Client: How does a small protein grip a surface made largely of loops, where prolines and leucines lie among polar side chains and backbone groups that could just as well bond to water? That is the problem at this site on mannose-6-phosphate isomerase from Thermoprotei.

The target is: MKFGNYADVPPQDVSALLPGTSGVTVQWLVSKADGSDKIALRRFVVKPHGVMPYHRHKYVEAVYIIKGTLKVTINGVTKVLKAGDFFYTGPYEPHSIENPSDEESVFICAISYEDDMSLQPVNA

The starting minibinder is: SKKMEKKKLFLKAKKKTKELIKKNGLKVEELAVLGNALQYMADNKGFSDKQILQFIDGLIYSAELIAKYYPKLGKELIKLYKETKKEFKKIIQ

Consultant: It has to cover nonpolar surface while giving any polar group it buries a partner. We can compare each mutant with the baseline, meaning the best design so far. All structures and outcomes here are computed predictions, with nothing measured experimentally.

Client: What does E30M do in a binder loop?

Consultant: Predicted affinity is about level, so E30 stays. The methionine only grazes target Q12 and A33. The starting design has no reliable placement on the target, so there are no earlier contacts to compare.

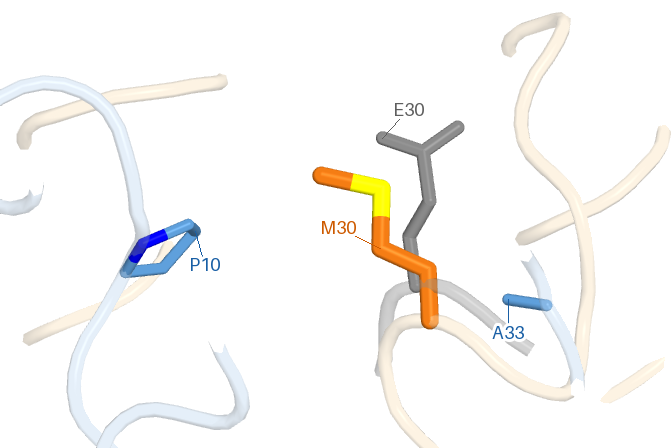
E30M is shown near target P10 and A33, with the old side chain gray, the new one orange and target residues blue. Throughout, dashed lines are the polar contacts of just the one model drawn; the text counts only contacts that most of the models share.

Client: And A32P, in the binder's second helix?

Consultant: Predicted affinity rises sharply, and this mutant becomes the baseline. Where the pose was uncertain with alanine, proline now rests against target W28. Its ring may both suit the flat tryptophan surface and restrain the neighboring binder backbone.

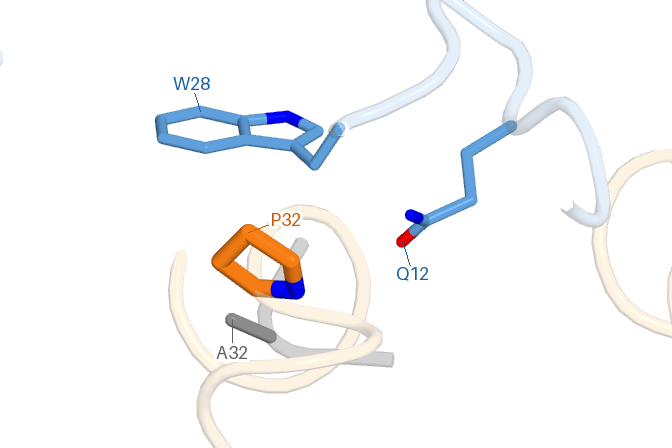
A32P is shown with target Q12 and W28.

Client: What about L31I, in the adjoining loop?

Consultant: It is far inferior by the score. Leucine lies against target P10 and Q12, whereas isoleucine keeps only Q12, and binder S62 also stops packing against Q12. The side chains are equal in size, so branching nearer the backbone probably spoils the fit.

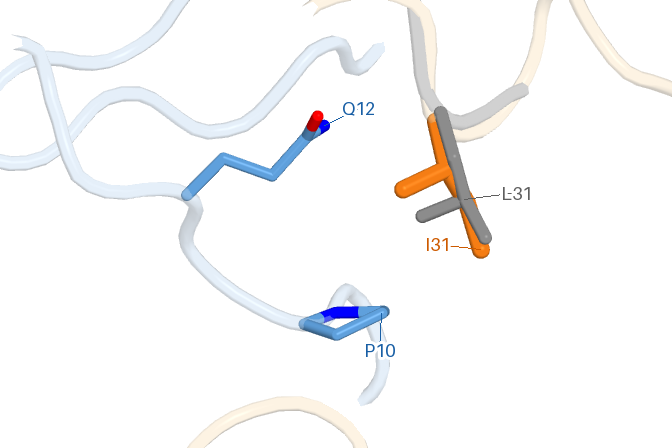
L31I is shown with target P10 and Q12.

Client: How does Q54Y fare in the third helix?

Consultant: Predicted affinity falls steeply. Glutamine hydrogen-bonds to the backbone of target G20; tyrosine instead bonds to the backbone of T21 and leans on S15 and P19. Those contacts look reasonable and do not explain the loss.

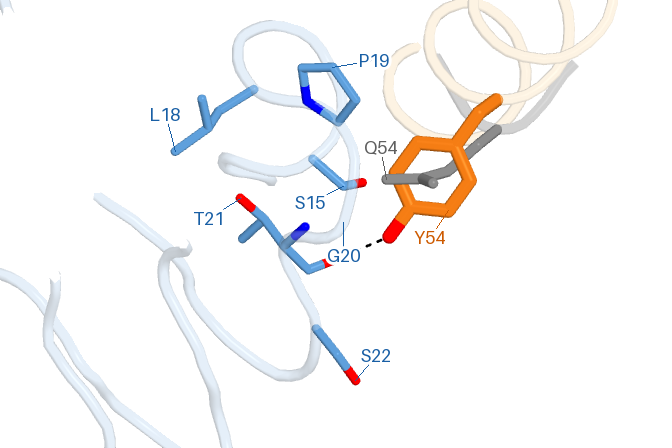
Q54Y is shown with target S15, P19, G20 and T21.

Client: And I66T, farther along that helix?

Consultant: This mutant is inferior by the score. Both residues merely brush target P10, so the contacts offer no explanation. Threonine, being more polar, may support the binder's own fold less well.

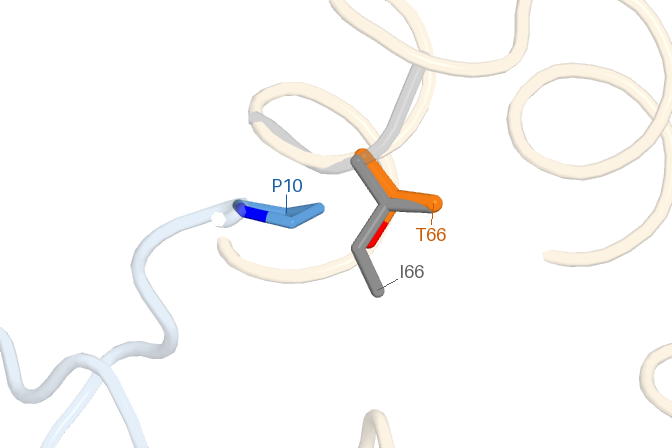
I66T is shown beside target P10.

Client: What happens with P32S?

Consultant: There is a large fall in predicted affinity. Proline's packing against target W28 gives way to glancing contact with W28 and Q12. Binder L31 also loses target P10 and Q12, and binder E29 loses its backbone hydrogen bond to target S31. This suggests that proline helps position the whole preceding loop.

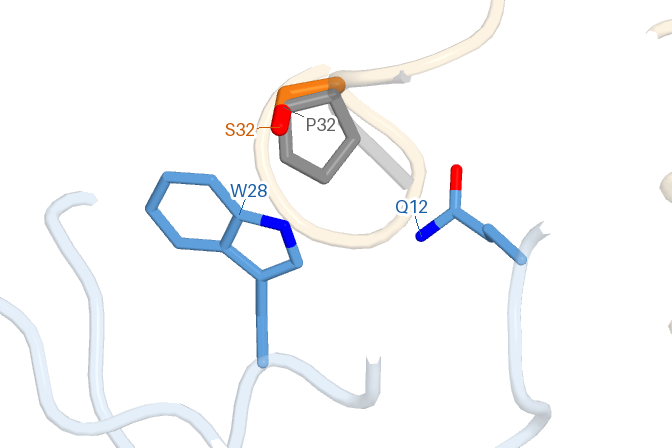
P32S is shown with target Q12 and W28.

Client: What of L59F, in the third helix?

Consultant: By the score it is far inferior. Leucine sits against target A16, but with phenylalanine the binder cannot be placed reliably. The ring may be too bulky for that space.

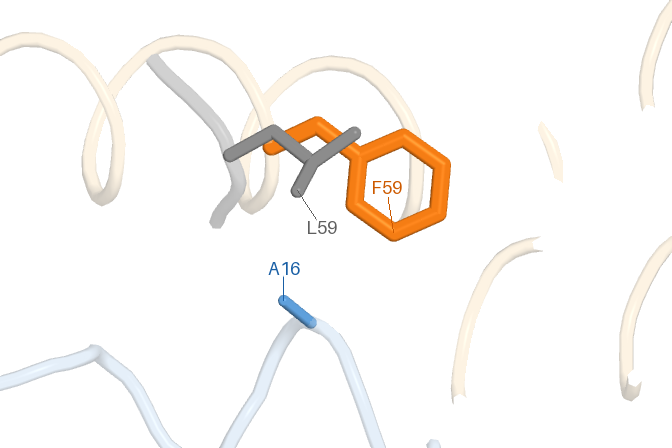
L59F is shown beside target A16.

Client: And F55Y, one turn earlier?

Consultant: Predicted affinity falls a long way. Phenylalanine covers target A16, L17, L18 and P19. Tyrosine loses L18, and binder S62 no longer packs against target Q12. The added hydroxyl is plausibly unwelcome on such a nonpolar patch.

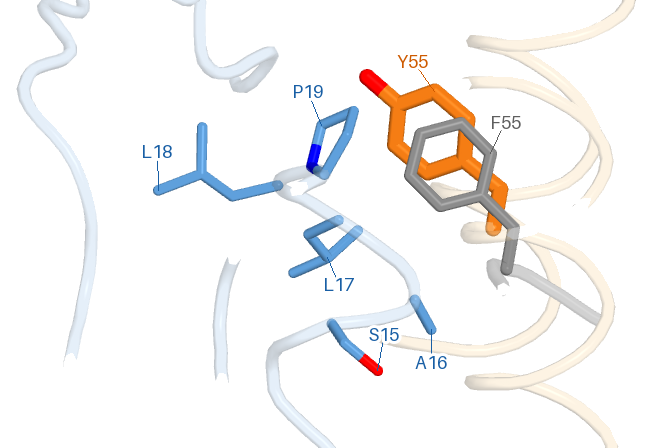
F55Y is shown with target S15 through P19.

Client: How does F55M compare?

Consultant: It is superior by the score and joins P32 in the baseline. Methionine retains target A16 and P19 while giving up L17 and L18, so wider coverage cannot be the reason. A flexible nonpolar chain may settle here with less strain than a ring.

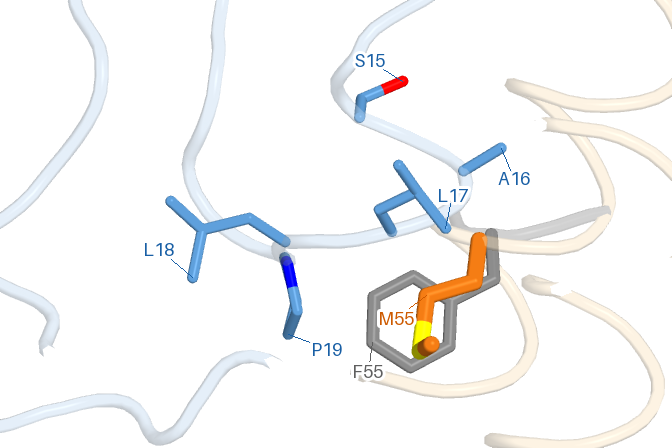
F55M is shown with target S15 through P19.

Client: What about V33I, F47L and S62N together?

Consultant: Predicted affinity falls sharply. In the second helix, I33 keeps valine's contacts with target Q12 and L17. In the third, N62 keeps serine's hydrogen bond to the backbone of target D13. The binder's loop residue L47 holds target P121 but loses P19, and binder K27, E29 and L31 lose contacts too. No single mutation can be blamed.

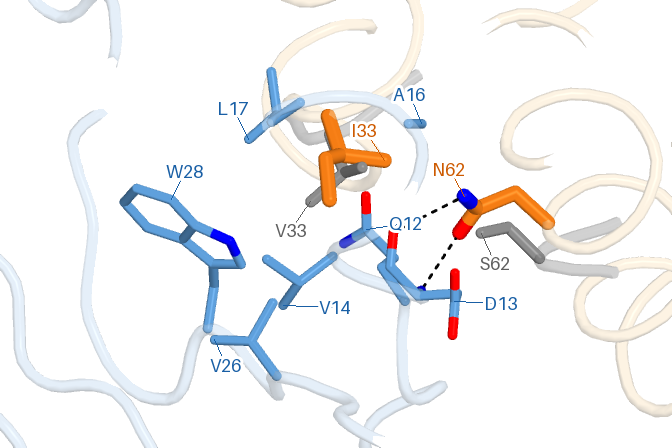
V33I and S62N are shown with target Q12, D13, L17 and their neighbors.

Client: And E5K, L31F and Y61K?

Consultant: They roughly tie with the baseline, which stays. Position 5, in the first helix, has no lasting target contact either way, and K61 meets target D13 as tyrosine does. F31 only skims target P10 and Q12, where leucine packs. Binder K27 and E29 lose hydrogen bonds, perhaps offset by binder Q54 bonding to target G20 and binder L65 reaching target Q12.

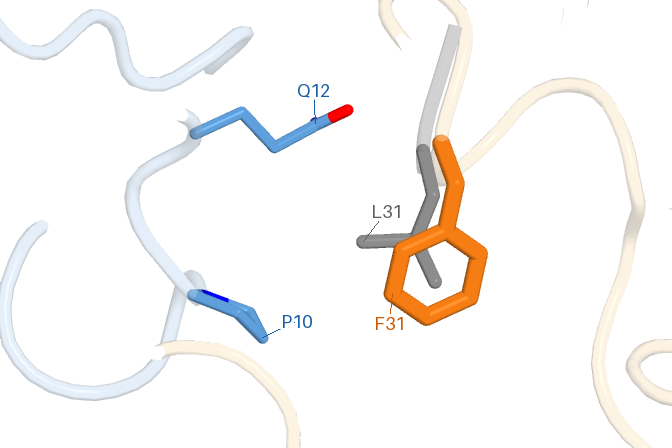
L31F is shown with target P10 and Q12.

Client: What comes of K27I, L31Y and F47I?

Consultant: The combination is inferior by the score. Unlike lysine, I27 makes no hydrogen bond to the backbone of target A33. Y31 hardly meets target P10 and Q12, and I47 lets go of target P19 and P121. Binder E30 also comes near target D34, a like charge. Any of these could contribute.

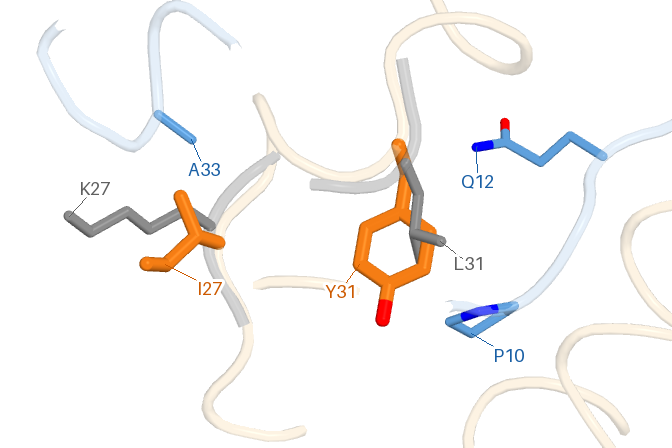
L31Y and K27I are shown with target P10, Q12 and A33.

Client: Suppose K27I comes with P32I and M55W?

Consultant: Predicted affinity falls greatly. The binder shifts, I27 scarcely reaches target A33, and I32 leaves target W28, which binder E29 now contacts. W55 keeps target A16 and P19 and adds a hydrogen bond to the A16 backbone. Given P32S, losing proline is a plausible cause, though this mutant does not isolate it.

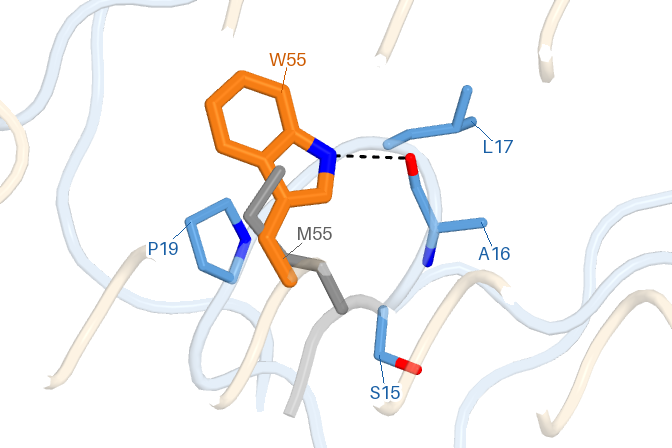
M55W is shown with target S15, A16, L17 and P19.

Client: How about V33I, M55N and Y69V?

Consultant: That mutant is inferior by the score. I33 adds contact with target V26, but polar N55 loses target P19. In the third helix, Y69 lies along target D8 through P11 and hydrogen-bonds to the A7 backbone, whereas valine reaches only P10. The losses presumably outweigh the new packing.

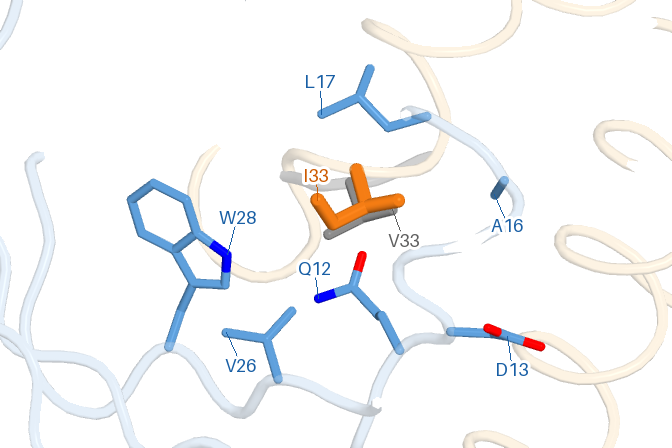
V33I is shown with target Q12, L17, V26 and their neighbors.

Client: And E30Y, V33Y and Y40V?

Consultant: Predicted affinity falls. Y30 finds no steady partner, although glutamate has little contact to lose. Y33 keeps the backbone hydrogen bond to target Q12 but loses L17. In the second helix, V40 gives up tyrosine's packing against target L17, S118 and L119. Uncovering L17 may be part of the cost, as may the hydrogen bonds lost by binder K27 and E29.

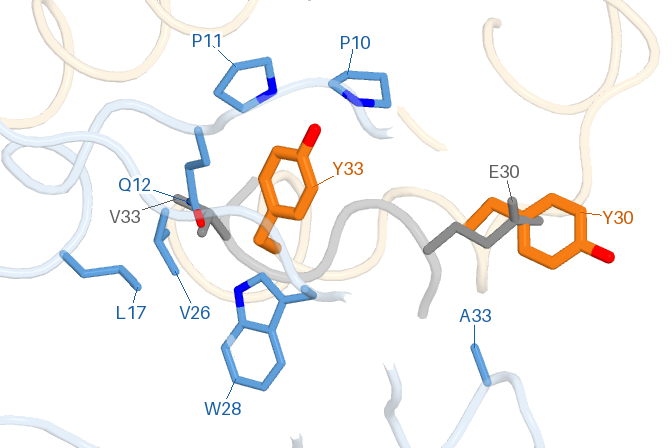
V33Y and E30Y are shown with target Q12, L17, A33 and their neighbors.

Client: What does Y61K do alone?

Consultant: The score is essentially unchanged, and Y61 stays. Either side chain lies against target D13, so offering that aspartate a positive charge brings no evident benefit. Binder Q54 and L65 gain the same contacts as in the earlier mutant containing Y61K.

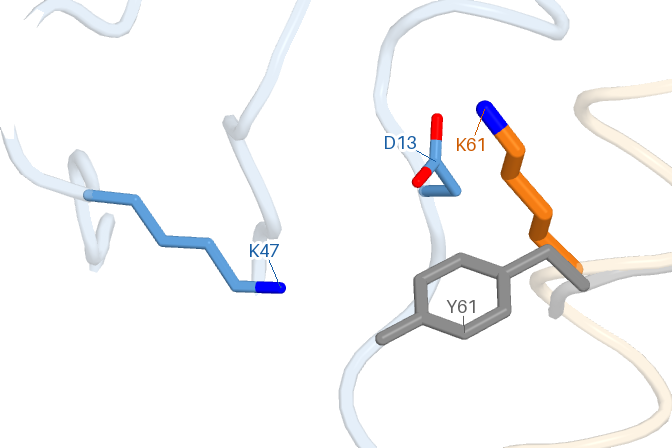
Y61K is shown with target D13 and K47.

Client: And the loop mutation E29V?

Consultant: It is inferior to the baseline by the score. E29 makes a backbone hydrogen bond to target S31 and rests against K32 and A33. Valine keeps only A33, and binder K27 loses its hold on that same alanine. Branching close to the backbone may reshape this loop.

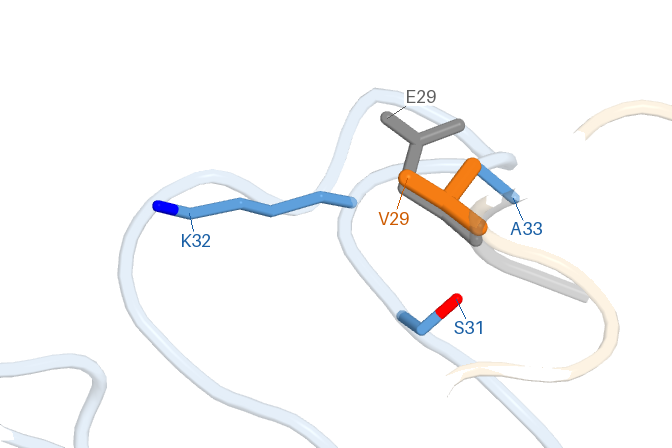
E29V is shown with target S31, K32 and A33.

Client: What about F47L, G58Y and S62Y?

Consultant: Predicted affinity falls steeply, and no dependable pose remains. In the baseline, F47 covers target P19 and P121, G58 lightly touches target D13, S15 and A16, and S62 meets target Q12 and D13. Tyrosines may crowd this face of the third helix, but their effect cannot be separated from that of F47L.

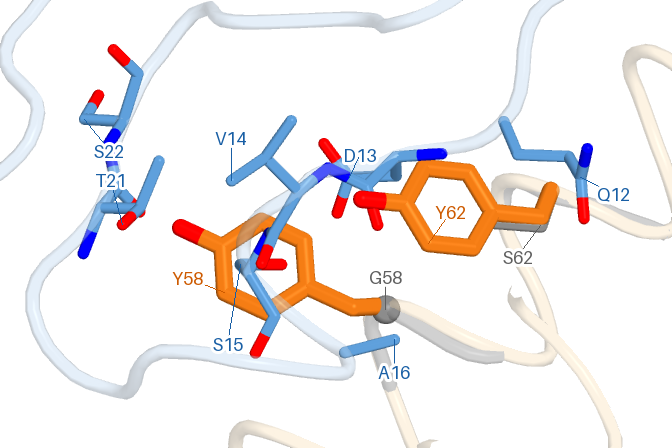
S62Y and G58Y are laid onto the earlier design's pose, near target Q12 through A16, T21 and S22.

Client: How do E29D, Y40Q and L65F fare?

Consultant: Predicted affinity rises, and all three enter the baseline. D29 preserves glutamate's contacts with target S31, K32 and A33. Q40 trades tyrosine's packing against target L17 and L119 for hydrogen bonds to their backbones, while still touching S118. In the third helix, F65 keeps leucine's contact with target P11 and adds T25. Binder Q54 also bonds to the backbone of target G20. Both polar pairing and added packing could help, so the credit belongs to the set.

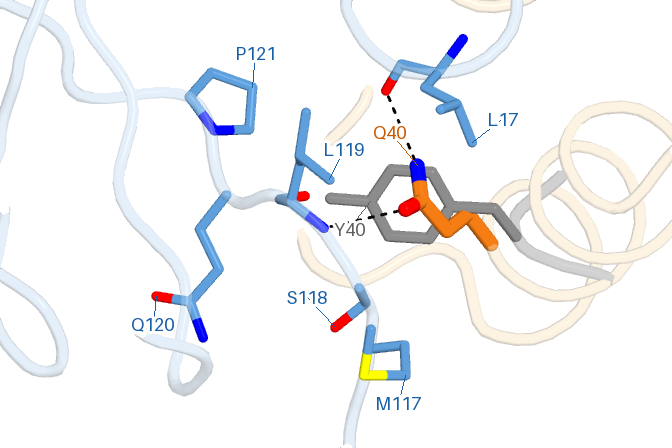
Y40Q is shown with target L17 and M117 through P121.

Client: Which design is best overall?

Consultant: The one carrying E29D, A32P, Y40Q, F55M and L65F. It is far superior to the start by the score, and its interface is predicted with confidence.

Its sequence is: SKKMEKKKLFLKAKKKTKELIKKNGLKVDELPVLGNALQQMADNKGFSDKQILQMIDGLIYSAEFIAKYYPKLGKELIKLYKETKKEFKKIIQ

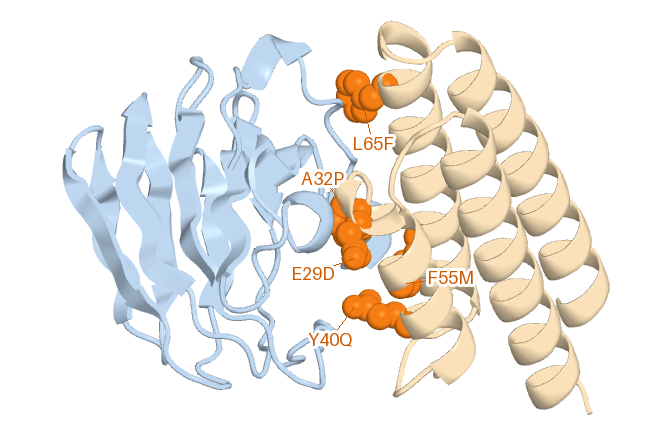
The final complex is shown with the target pale blue, the binder pale orange and the side chains that differ from the start as orange spheres.

Client: So what does this target want from a binder?

Consultant: The predictions favor proline at binder position 32 against target W28, leucine at 31 against target P10 and Q12, and an acidic residue at 29 beside target S31. Over the nonpolar patch around target A16 and P19, they favor methionine at 55 and leucine at 59, with glutamine at 54 bonding to the nearby backbone. Binder K27, V33, Q40, F47, S62, F65 and Y69 complete the main interface, with aromatic rings against target prolines and polar side chains reaching target backbone, though their support comes only from combined mutations.

The predictions disfavor isoleucine at 31, valine at 29, serine at 32, tyrosine at 54 or 55, phenylalanine at 59, threonine at 66 and possibly bulk at 58 and 62. Positions 30 and 61 look more tolerant. A side chain's shape and fit appear to matter more here than how much of the target it touches.